# Tuning a nanobody against a STAS domain-containing protein

The starting design is a nanobody that sits across strands and neighbouring loops of a STAS domain-containing protein, using all three CDR loops and part of its framework. All structures and binding effects here are computed estimates that experiments would have to confirm.

Target sequence: MTAAVVLAPVLDLRAAEPLKGELLAARGQALTLDGSAVERLGGLCLQLLLSAIRTWRADGQVLTFVNASEALTTQWSAFGASPSDLSAQDAPQ

Starting nanobody: QVQLQESGGGLVQAGGSLRLSCAASGSIIANNIMTWYRQAPGKQREWVATMRSDDTIYYASSVEGRFTLSRDNAKNTVYLQMNSLKPEDTAVYYCNLVVDHRQYWGQGTQVTVSS

Predicted structure:
């Protein structure tokens, strides 16, 4: 089964603990992250999302972004993170 | 096969109201992510509102306080109540359903707000 998490519009310092909690609760399952609502992305939440990408990959589970907003994509890149992180993750080999 | 059908669009004067519907078939909408987008001619698609799996809602700042998203699981239908409409709200409105990793789109319904 696939877990689904909708990213909050403002992913600032105060959003970090709720986001971490949602990610931990979804661990062990394939995960869909919906970025439709995102208007702002802070560095701490960026690090949580990058950590999630690495964690799901290490777990051998699929993590997929859907509906990544222009704001999410733009700010992701502005932090120097790869735009390919927001693309669908490749299936395990 | 999953299908989404938007309805309820039309022509309305500024300050007026419309209610859009998005009826789903081939999949249930309960506990799935439902989103409304809009696209004006010559512009990129704009996010409007998202209903999360637990029925809590995020709104774009441009519509918050004027639009209300709701879901009727028994009718497998999502509603977007649009109040205090402005000419800037003129667009084709699309609904989107996410099930697992897949997205499904309706064909859209035209909303035109005249000044």
């Amino acid at each position: 089964m696939t877990a689904a998490v909708v990213l909050a519009p403002v992913l600032d310092l105060r959003a970090a603990e709720p986001l971490k909690g949602e990610l931990l609760a979804a661990r062990g399952q394939a995960l869909t992250l919906d970025g439709s609502a995102v208007e702002r992305l802070g560095g701490l939440c960026l690090q949580l999302l990058l950590s999630a990408i690495r964690t799901w990959r290490a777990d051998g589970q699929v993590l997929t972004f859907v509906n990544a907003s222009e704001a999410l994509t733009t700010q992701w890149s502005a932090f120097g993170a790869s735009p390919s992180d927001l693309s669908a993750q490749d299936a395990p080999q | 096969q999953v299908q989404l059908q938007e309805s309820g669009g039309g022509l309305v004067q500024a300050g007026g109201s419309l209610r859009l519907s998005c009826a789903a078939s081939g999949s249930i909408i309960a506990n799935n992510i439902m989103t409304w987008y809009r696209q004006a001619p010559g512009k990129q698609r704009e996010w409007v509102a998202t209903m999360r799996s637990d029925d809590t809602i995020y709104y774009a700042s441009s519509v918050e306080g004027r639009f209300t998203l709701s879901r009727d699981n028994a009718k497998n239908t999502v509603y977007l109540q649009m109040n205090s409409l402005k000419p800037e709200d003129t667009a084709v409105y699309y609904c989107n359903l996410v099930v697992d990793h897949r997205q499904y789109w309706g064909q859209g319904t035209q909303v035109t707000v005249s000044s």

Numbering runs sequentially along each chain, without an antibody scheme. The nanobody's Ile33, Thr50, Arg52 and Tyr58 gather around target Val6, while framework Trp47 rests on target Ser36 and Ala37. CDR3 covers target Thr32, Thr64, Val66 and Asn67. Each candidate is built on and compared with the baseline, the best design so far.

## 1. Histidine 101 to asparagine

Changing CDR3 histidine 101 to asparagine ranks far worse. His101 hydrogen-bonds to target Thr32 and Thr64 and lies against the latter, whereas the candidate has no reliable predicted placement. In this setting, the shorter asparagine may not reach the same partners.

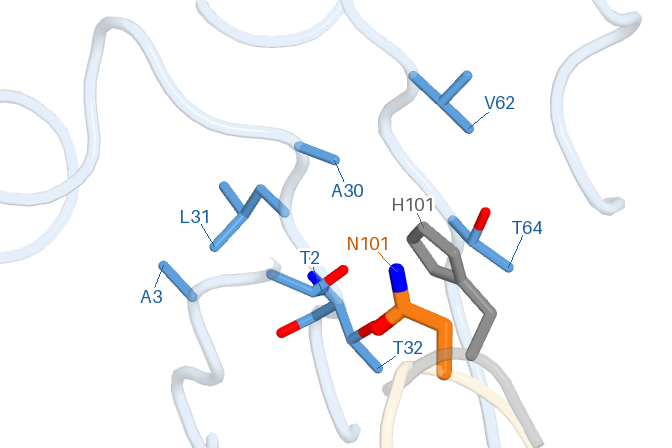
Histidine 101 (gray) to asparagine (orange), overlaid on the earlier pose, with target residues including Thr32 and Thr64 in blue. Only one of the repeated predictions is pictured each time, with dashes for its possible hydrogen bonds; only those that persist from model to model count as bonds in the text.

## 2. Asparagine 96 to histidine

Computed binding goes down sharply with asparagine 96 to histidine in CDR3. Asn96 hydrogen-bonds to Asn67 in a target loop. The candidate cannot be placed confidently, perhaps because a ring fits poorly where the small amide sits.

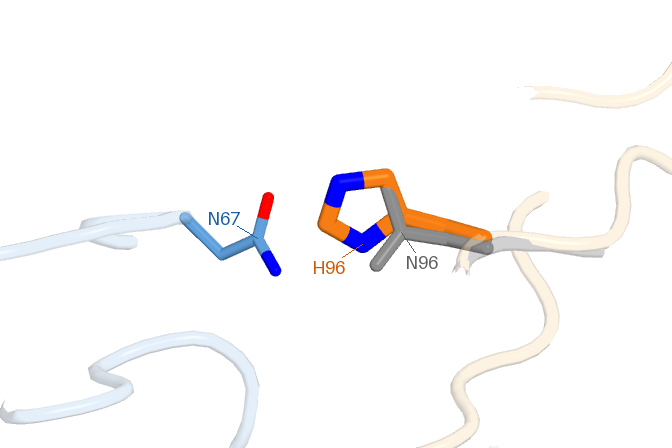
Asparagine 96 to histidine, overlaid on the earlier pose beside target Asn67.

## 3. Threonine 56 to valine

Threonine 56 to valine in CDR2 ranks better and joins the baseline. A methyl replaces a hydroxyl, but neither residue touches the target consistently, so contacts do not explain the gain.

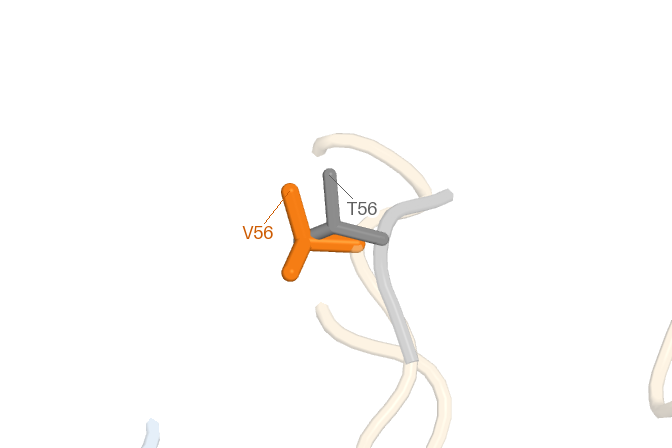
Threonine 56 to valine, with no target residue near enough to draw.

## 4. Glutamine 103 to methionine

With CDR3 glutamine 103 changed to methionine, the candidate ranks worse. Gln103 rests on target Val66, while Met103 meets target Ala4, Val5 and Val6 in a different pose. The nonpolar side chain may favor that hydrophobic stretch at the expense of the original arrangement.

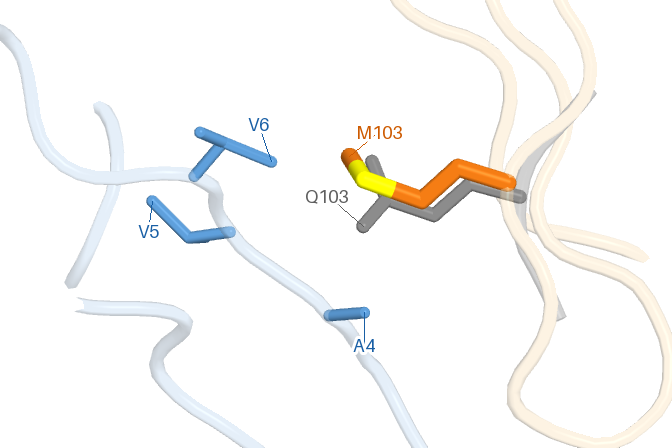
Glutamine 103 to methionine near target Ala4, Val5 and Val6, with the old binder overlaid on the new pose.

## 5. Isoleucine 33 to valine

Isoleucine 33 to valine in CDR1 sends computed binding far down. The baseline's Ile33 nestles against target Ala4, Val6 and Asp34, and with valine no dependable pose emerges. The extra carbon may be needed to reach across these strand residues.

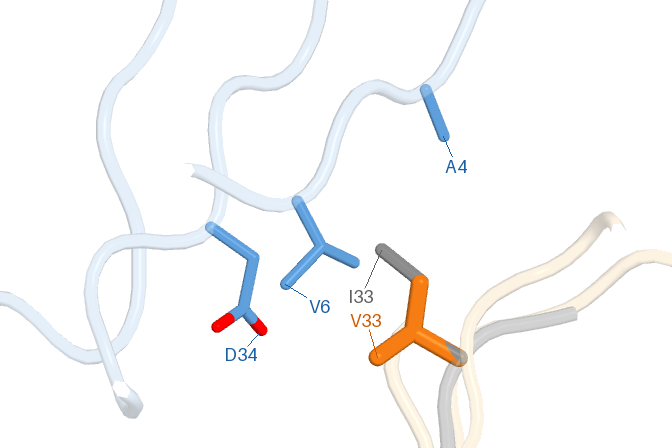
Isoleucine 33 to valine, overlaid on the earlier pose by target Ala4, Val6 and Asp34.

## 6. Threonine 35 to isoleucine

Also in CDR1, threonine 35 to isoleucine ranks far worse. Thr35 only grazes target Asp34 and Ser36. Ile35 presses against that serine, and nanobody Gln103 gains a hydrogen bond to target Asn67. These added contacts do not explain the loss, though hydrophobic bulk may suit this polar patch poorly.

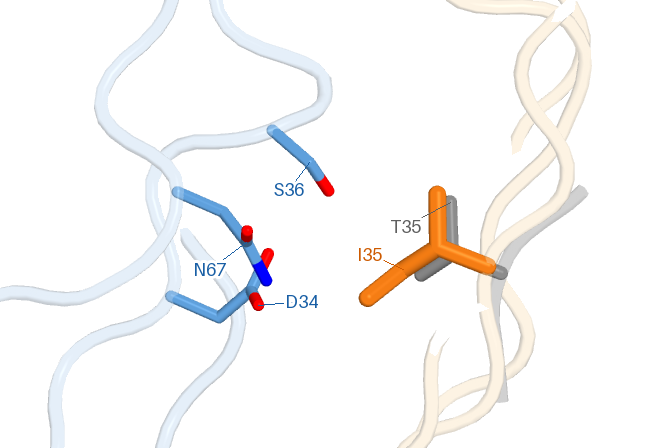
Threonine 35 to isoleucine, with target Asp34, Ser36 and Asn67.

## 7. Arginine 52 to glutamate

Changing CDR2 arginine 52 to glutamate brings computed binding steeply down. Arg52 lies against target Val6 and forms a salt bridge with target Glu22, while the candidate's placement is uncertain. Repulsion between the glutamates is a plausible cause.

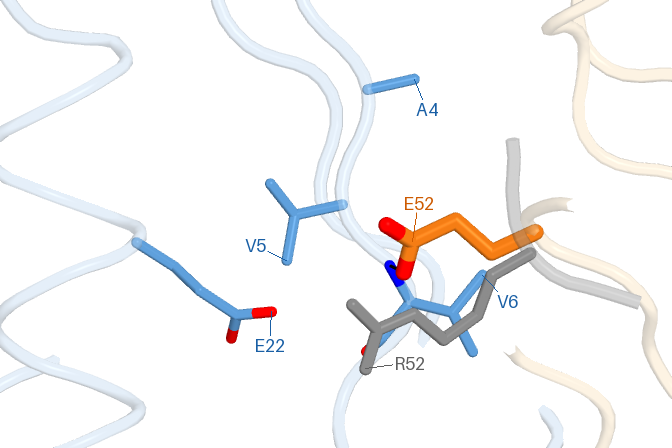
Arginine 52 to glutamate, with target Ala4, Val5, Val6 and Glu22.

## 8. Tyrosine 58 to arginine, valine 98 to threonine

Together, tyrosine 58 to arginine and valine 98 to threonine rank far worse. In CDR2, Tyr58 spans target Val6, Ala8, Pro9 and Ala37, and in CDR3, Val98 meets target Val66. The candidate has no convincing pose. Both changes bring polarity to nonpolar contacts, so either could be responsible.

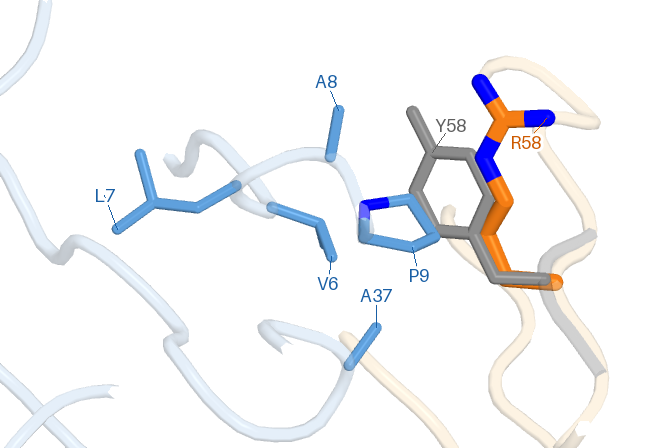
Tyrosine 58 to arginine, overlaid on the earlier pose by target Val6, Ala8, Pro9 and Ala37.

## 9. Tyrosine 58 to phenylalanine, asparagine 96 to serine

Computed binding goes far down when tyrosine 58 to phenylalanine accompanies asparagine 96 to serine, and the pose becomes unreliable. Phenylalanine keeps the ring but lacks the hydroxyl, while serine may be too short to bond with target Asn67. Their effects cannot be separated here.

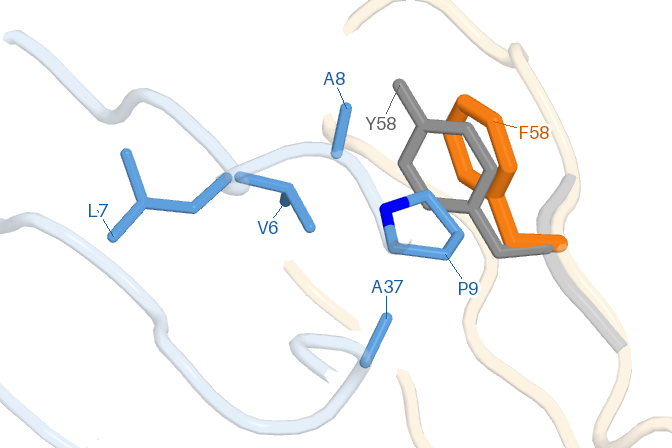
Tyrosine 58 to phenylalanine, overlaid on the earlier pose near target Val6 through Pro9 and Ala37.

## 10. Tyrosine 58 to methionine

On its own, tyrosine 58 to methionine ranks far worse, again without a trustworthy placement. Hydrophobicity alone seems insufficient: a flexible chain probably cannot cover target Val6, Ala8, Pro9 and Ala37 as tyrosine does.

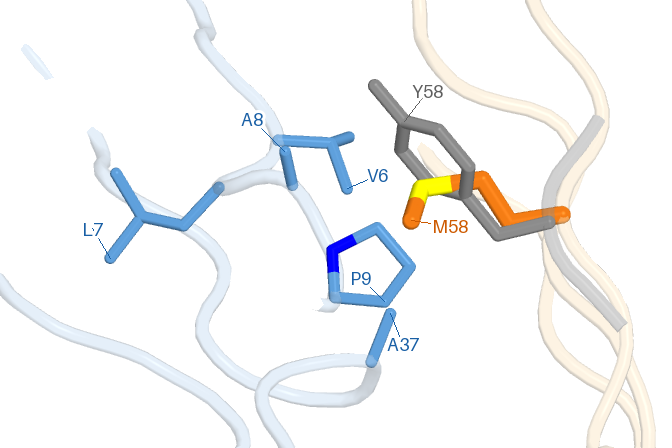
Tyrosine 58 to methionine, overlaid on the earlier pose beside target Val6, Ala8, Pro9 and Ala37.

## 11. Aspartate 100 to threonine

Aspartate 100 to threonine in CDR3 ranks worse. Asp100 touches and hydrogen-bonds to target Thr2 and has a backbone hydrogen bond with target Thr32. Thr100 keeps all but the Thr2 bond. That loss need not be the cause, since a branched side chain may also fit this loop poorly.

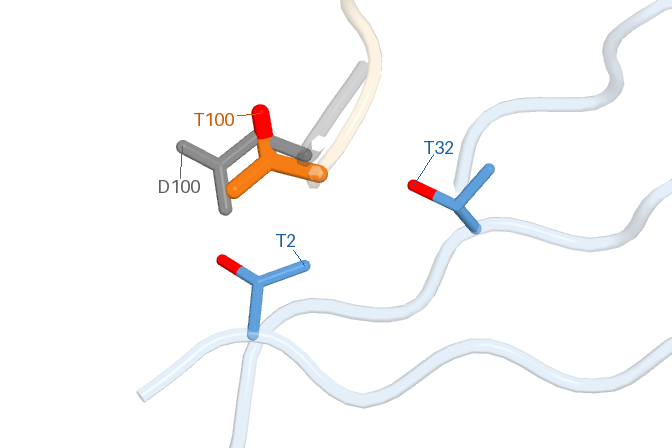
Aspartate 100 to threonine, with target Thr2 and Thr32.

## 12. Aspartate 100 to histidine

With aspartate 100 to histidine, computed binding goes down. His100 still touches target Thr2, but the hydrogen bonds to target Thr2 and Thr32 are gone. The bulky ring may nudge the loop's backbone out of position.

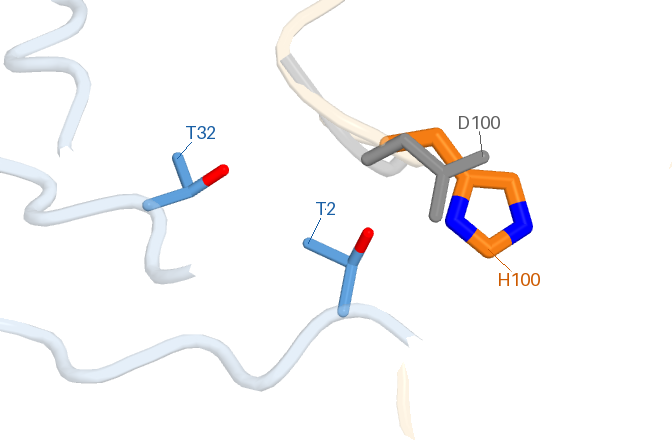
Aspartate 100 to histidine, beside target Thr2 and Thr32.

## 13. Valine 98 to isoleucine

The candidate carrying valine 98 to isoleucine ranks far worse. Val98 sits against target Val66, but with isoleucine the nanobody has no well-defined placement. Both are hydrophobic, which suggests there is little room for another carbon.

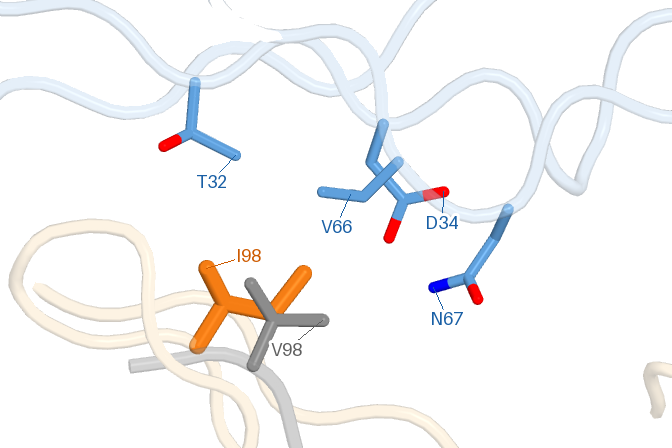
Valine 98 to isoleucine, with target Thr32, Asp34, Val66 and Asn67.

## 14. Aspartate 54 to serine

Changing CDR2 aspartate 54 to serine moves computed binding up, so Ser54 joins Val56 in the baseline. A negative charge disappears, but neither residue makes lasting contact with the target, leaving the gain unexplained.

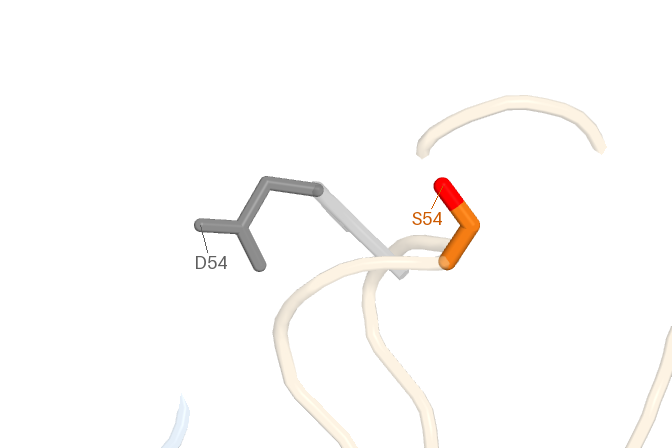
Aspartate 54 to serine, with the old binder overlaid on the new pose and no target residue close enough to show.

## 15. Arginine 52 to lysine, histidine 101 to asparagine

Arginine 52 to lysine plus histidine 101 to asparagine ranks better, and both carry forward. Before the change, Arg52 touches target Val6 and hydrogen-bonds to the backbone of target Ala4. Lys52 keeps the positive charge and lies against both. Asn101 rests on target Thr64 as His101 does, and framework Tyr37 gains a hydrogen bond to target Asn67.

Neither change can take sole credit. Asn101 ranks far worse in candidate 1, but here His101 already lacks its original hydrogen bonds, so replacing it may cost less.

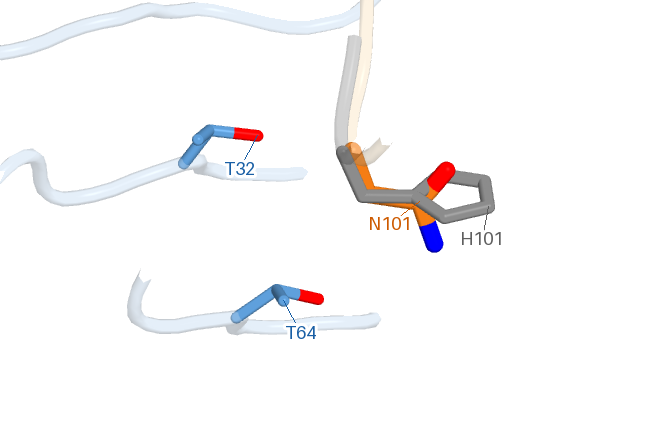
Histidine 101 to asparagine, with target Thr32 and Thr64.

## 16. Threonine 50 to asparagine

Threonine 50 to asparagine in CDR2 takes computed binding sharply down. The hydrogen bond to target Ser36 survives, but the contact with target Val6 is lost, suggesting that threonine's methyl matters. Elsewhere, nanobody Arg45 meets target Pro92, nanobody Trp47 hydrogen-bonds to target Ser36, and the backbone bond with target Thr32 shifts from Asp100 to Asn101. These adjustments apparently do not compensate.

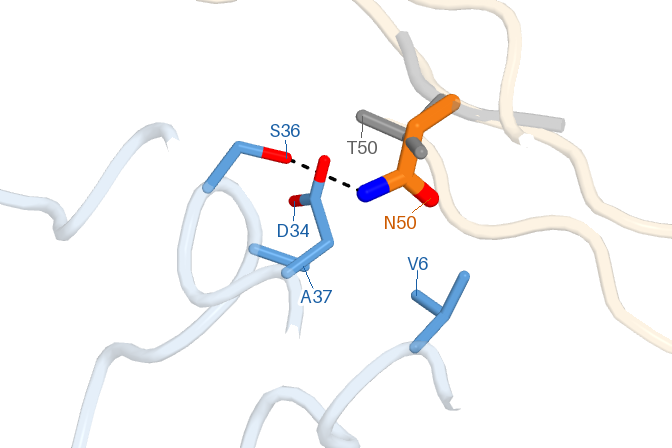
Threonine 50 to asparagine, with target Val6, Asp34, Ser36 and Ala37.

## 17. Aspartate 100 to glycine

Aspartate 100 to glycine ranks better and is kept. Gly100 gives up all contact with target Thr2 but retains the backbone bond with target Thr32. The Thr2 bond therefore looks dispensable, at least on this baseline. Glycine may let the loop settle in a way that threonine and histidine hinder.

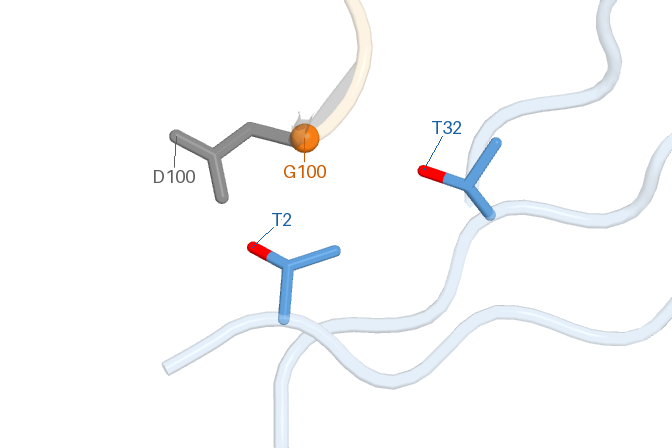
Aspartate 100 to glycine, near target Thr2 and Thr32.

## The final design and what the target wants

Candidate 17 is the overall best and ranks far better than the start. It carries threonine 56 to valine, aspartate 54 to serine, arginine 52 to lysine, histidine 101 to asparagine and aspartate 100 to glycine, and its interface is predicted with confidence.

Final nanobody: QVQLQESGGGLVQAGGSLRLSCAASGSIIANNIMTWYRQAPGKQREWVATMKSSDVIYYASSVEGRFTLSRDNAKNTVYLQMNSLKPEDTAVYYCNLVVGNRQYWGQGTQVTVSS

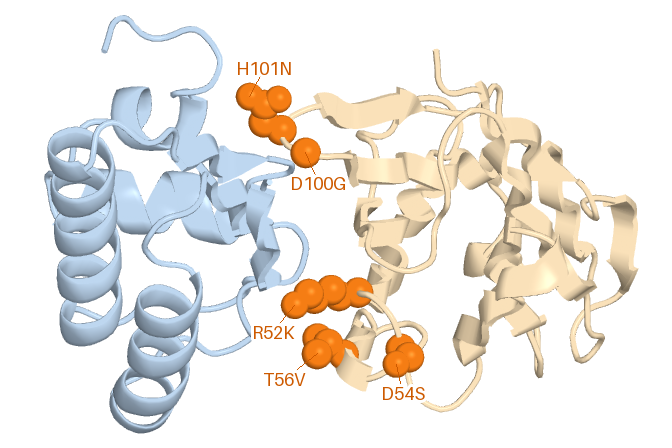
The final complex, with the target pale blue, the nanobody pale orange and side chains that differ from the start as orange spheres.

The predictions favor close nonpolar cover around target Val6, supplied by the nanobody's Ile33, Thr50, aromatic Tyr58 and a long, positive side chain at 52. Beside these, Trp47 covers target Ser36 and Ala37, and Thr50 hydrogen-bonds to that serine.

They also favor compact Val98 and polar Gln103 against target Val66, with nanobody Tyr37, Asn96 and Gln103 hydrogen-bonding to target Asn67. Glycine suits nanobody position 100, where the backbone engages target Thr32, while Asn101 on target Thr64 is supported only alongside Lys52, Ser54 and Val56.

On this computed evidence, the nanobody changes to avoid are a negative charge at 52, a shorter side chain at 33, added bulk at 35, 96 or 98, asparagine at 50, methionine at 58 or 103, and threonine or histidine at 100.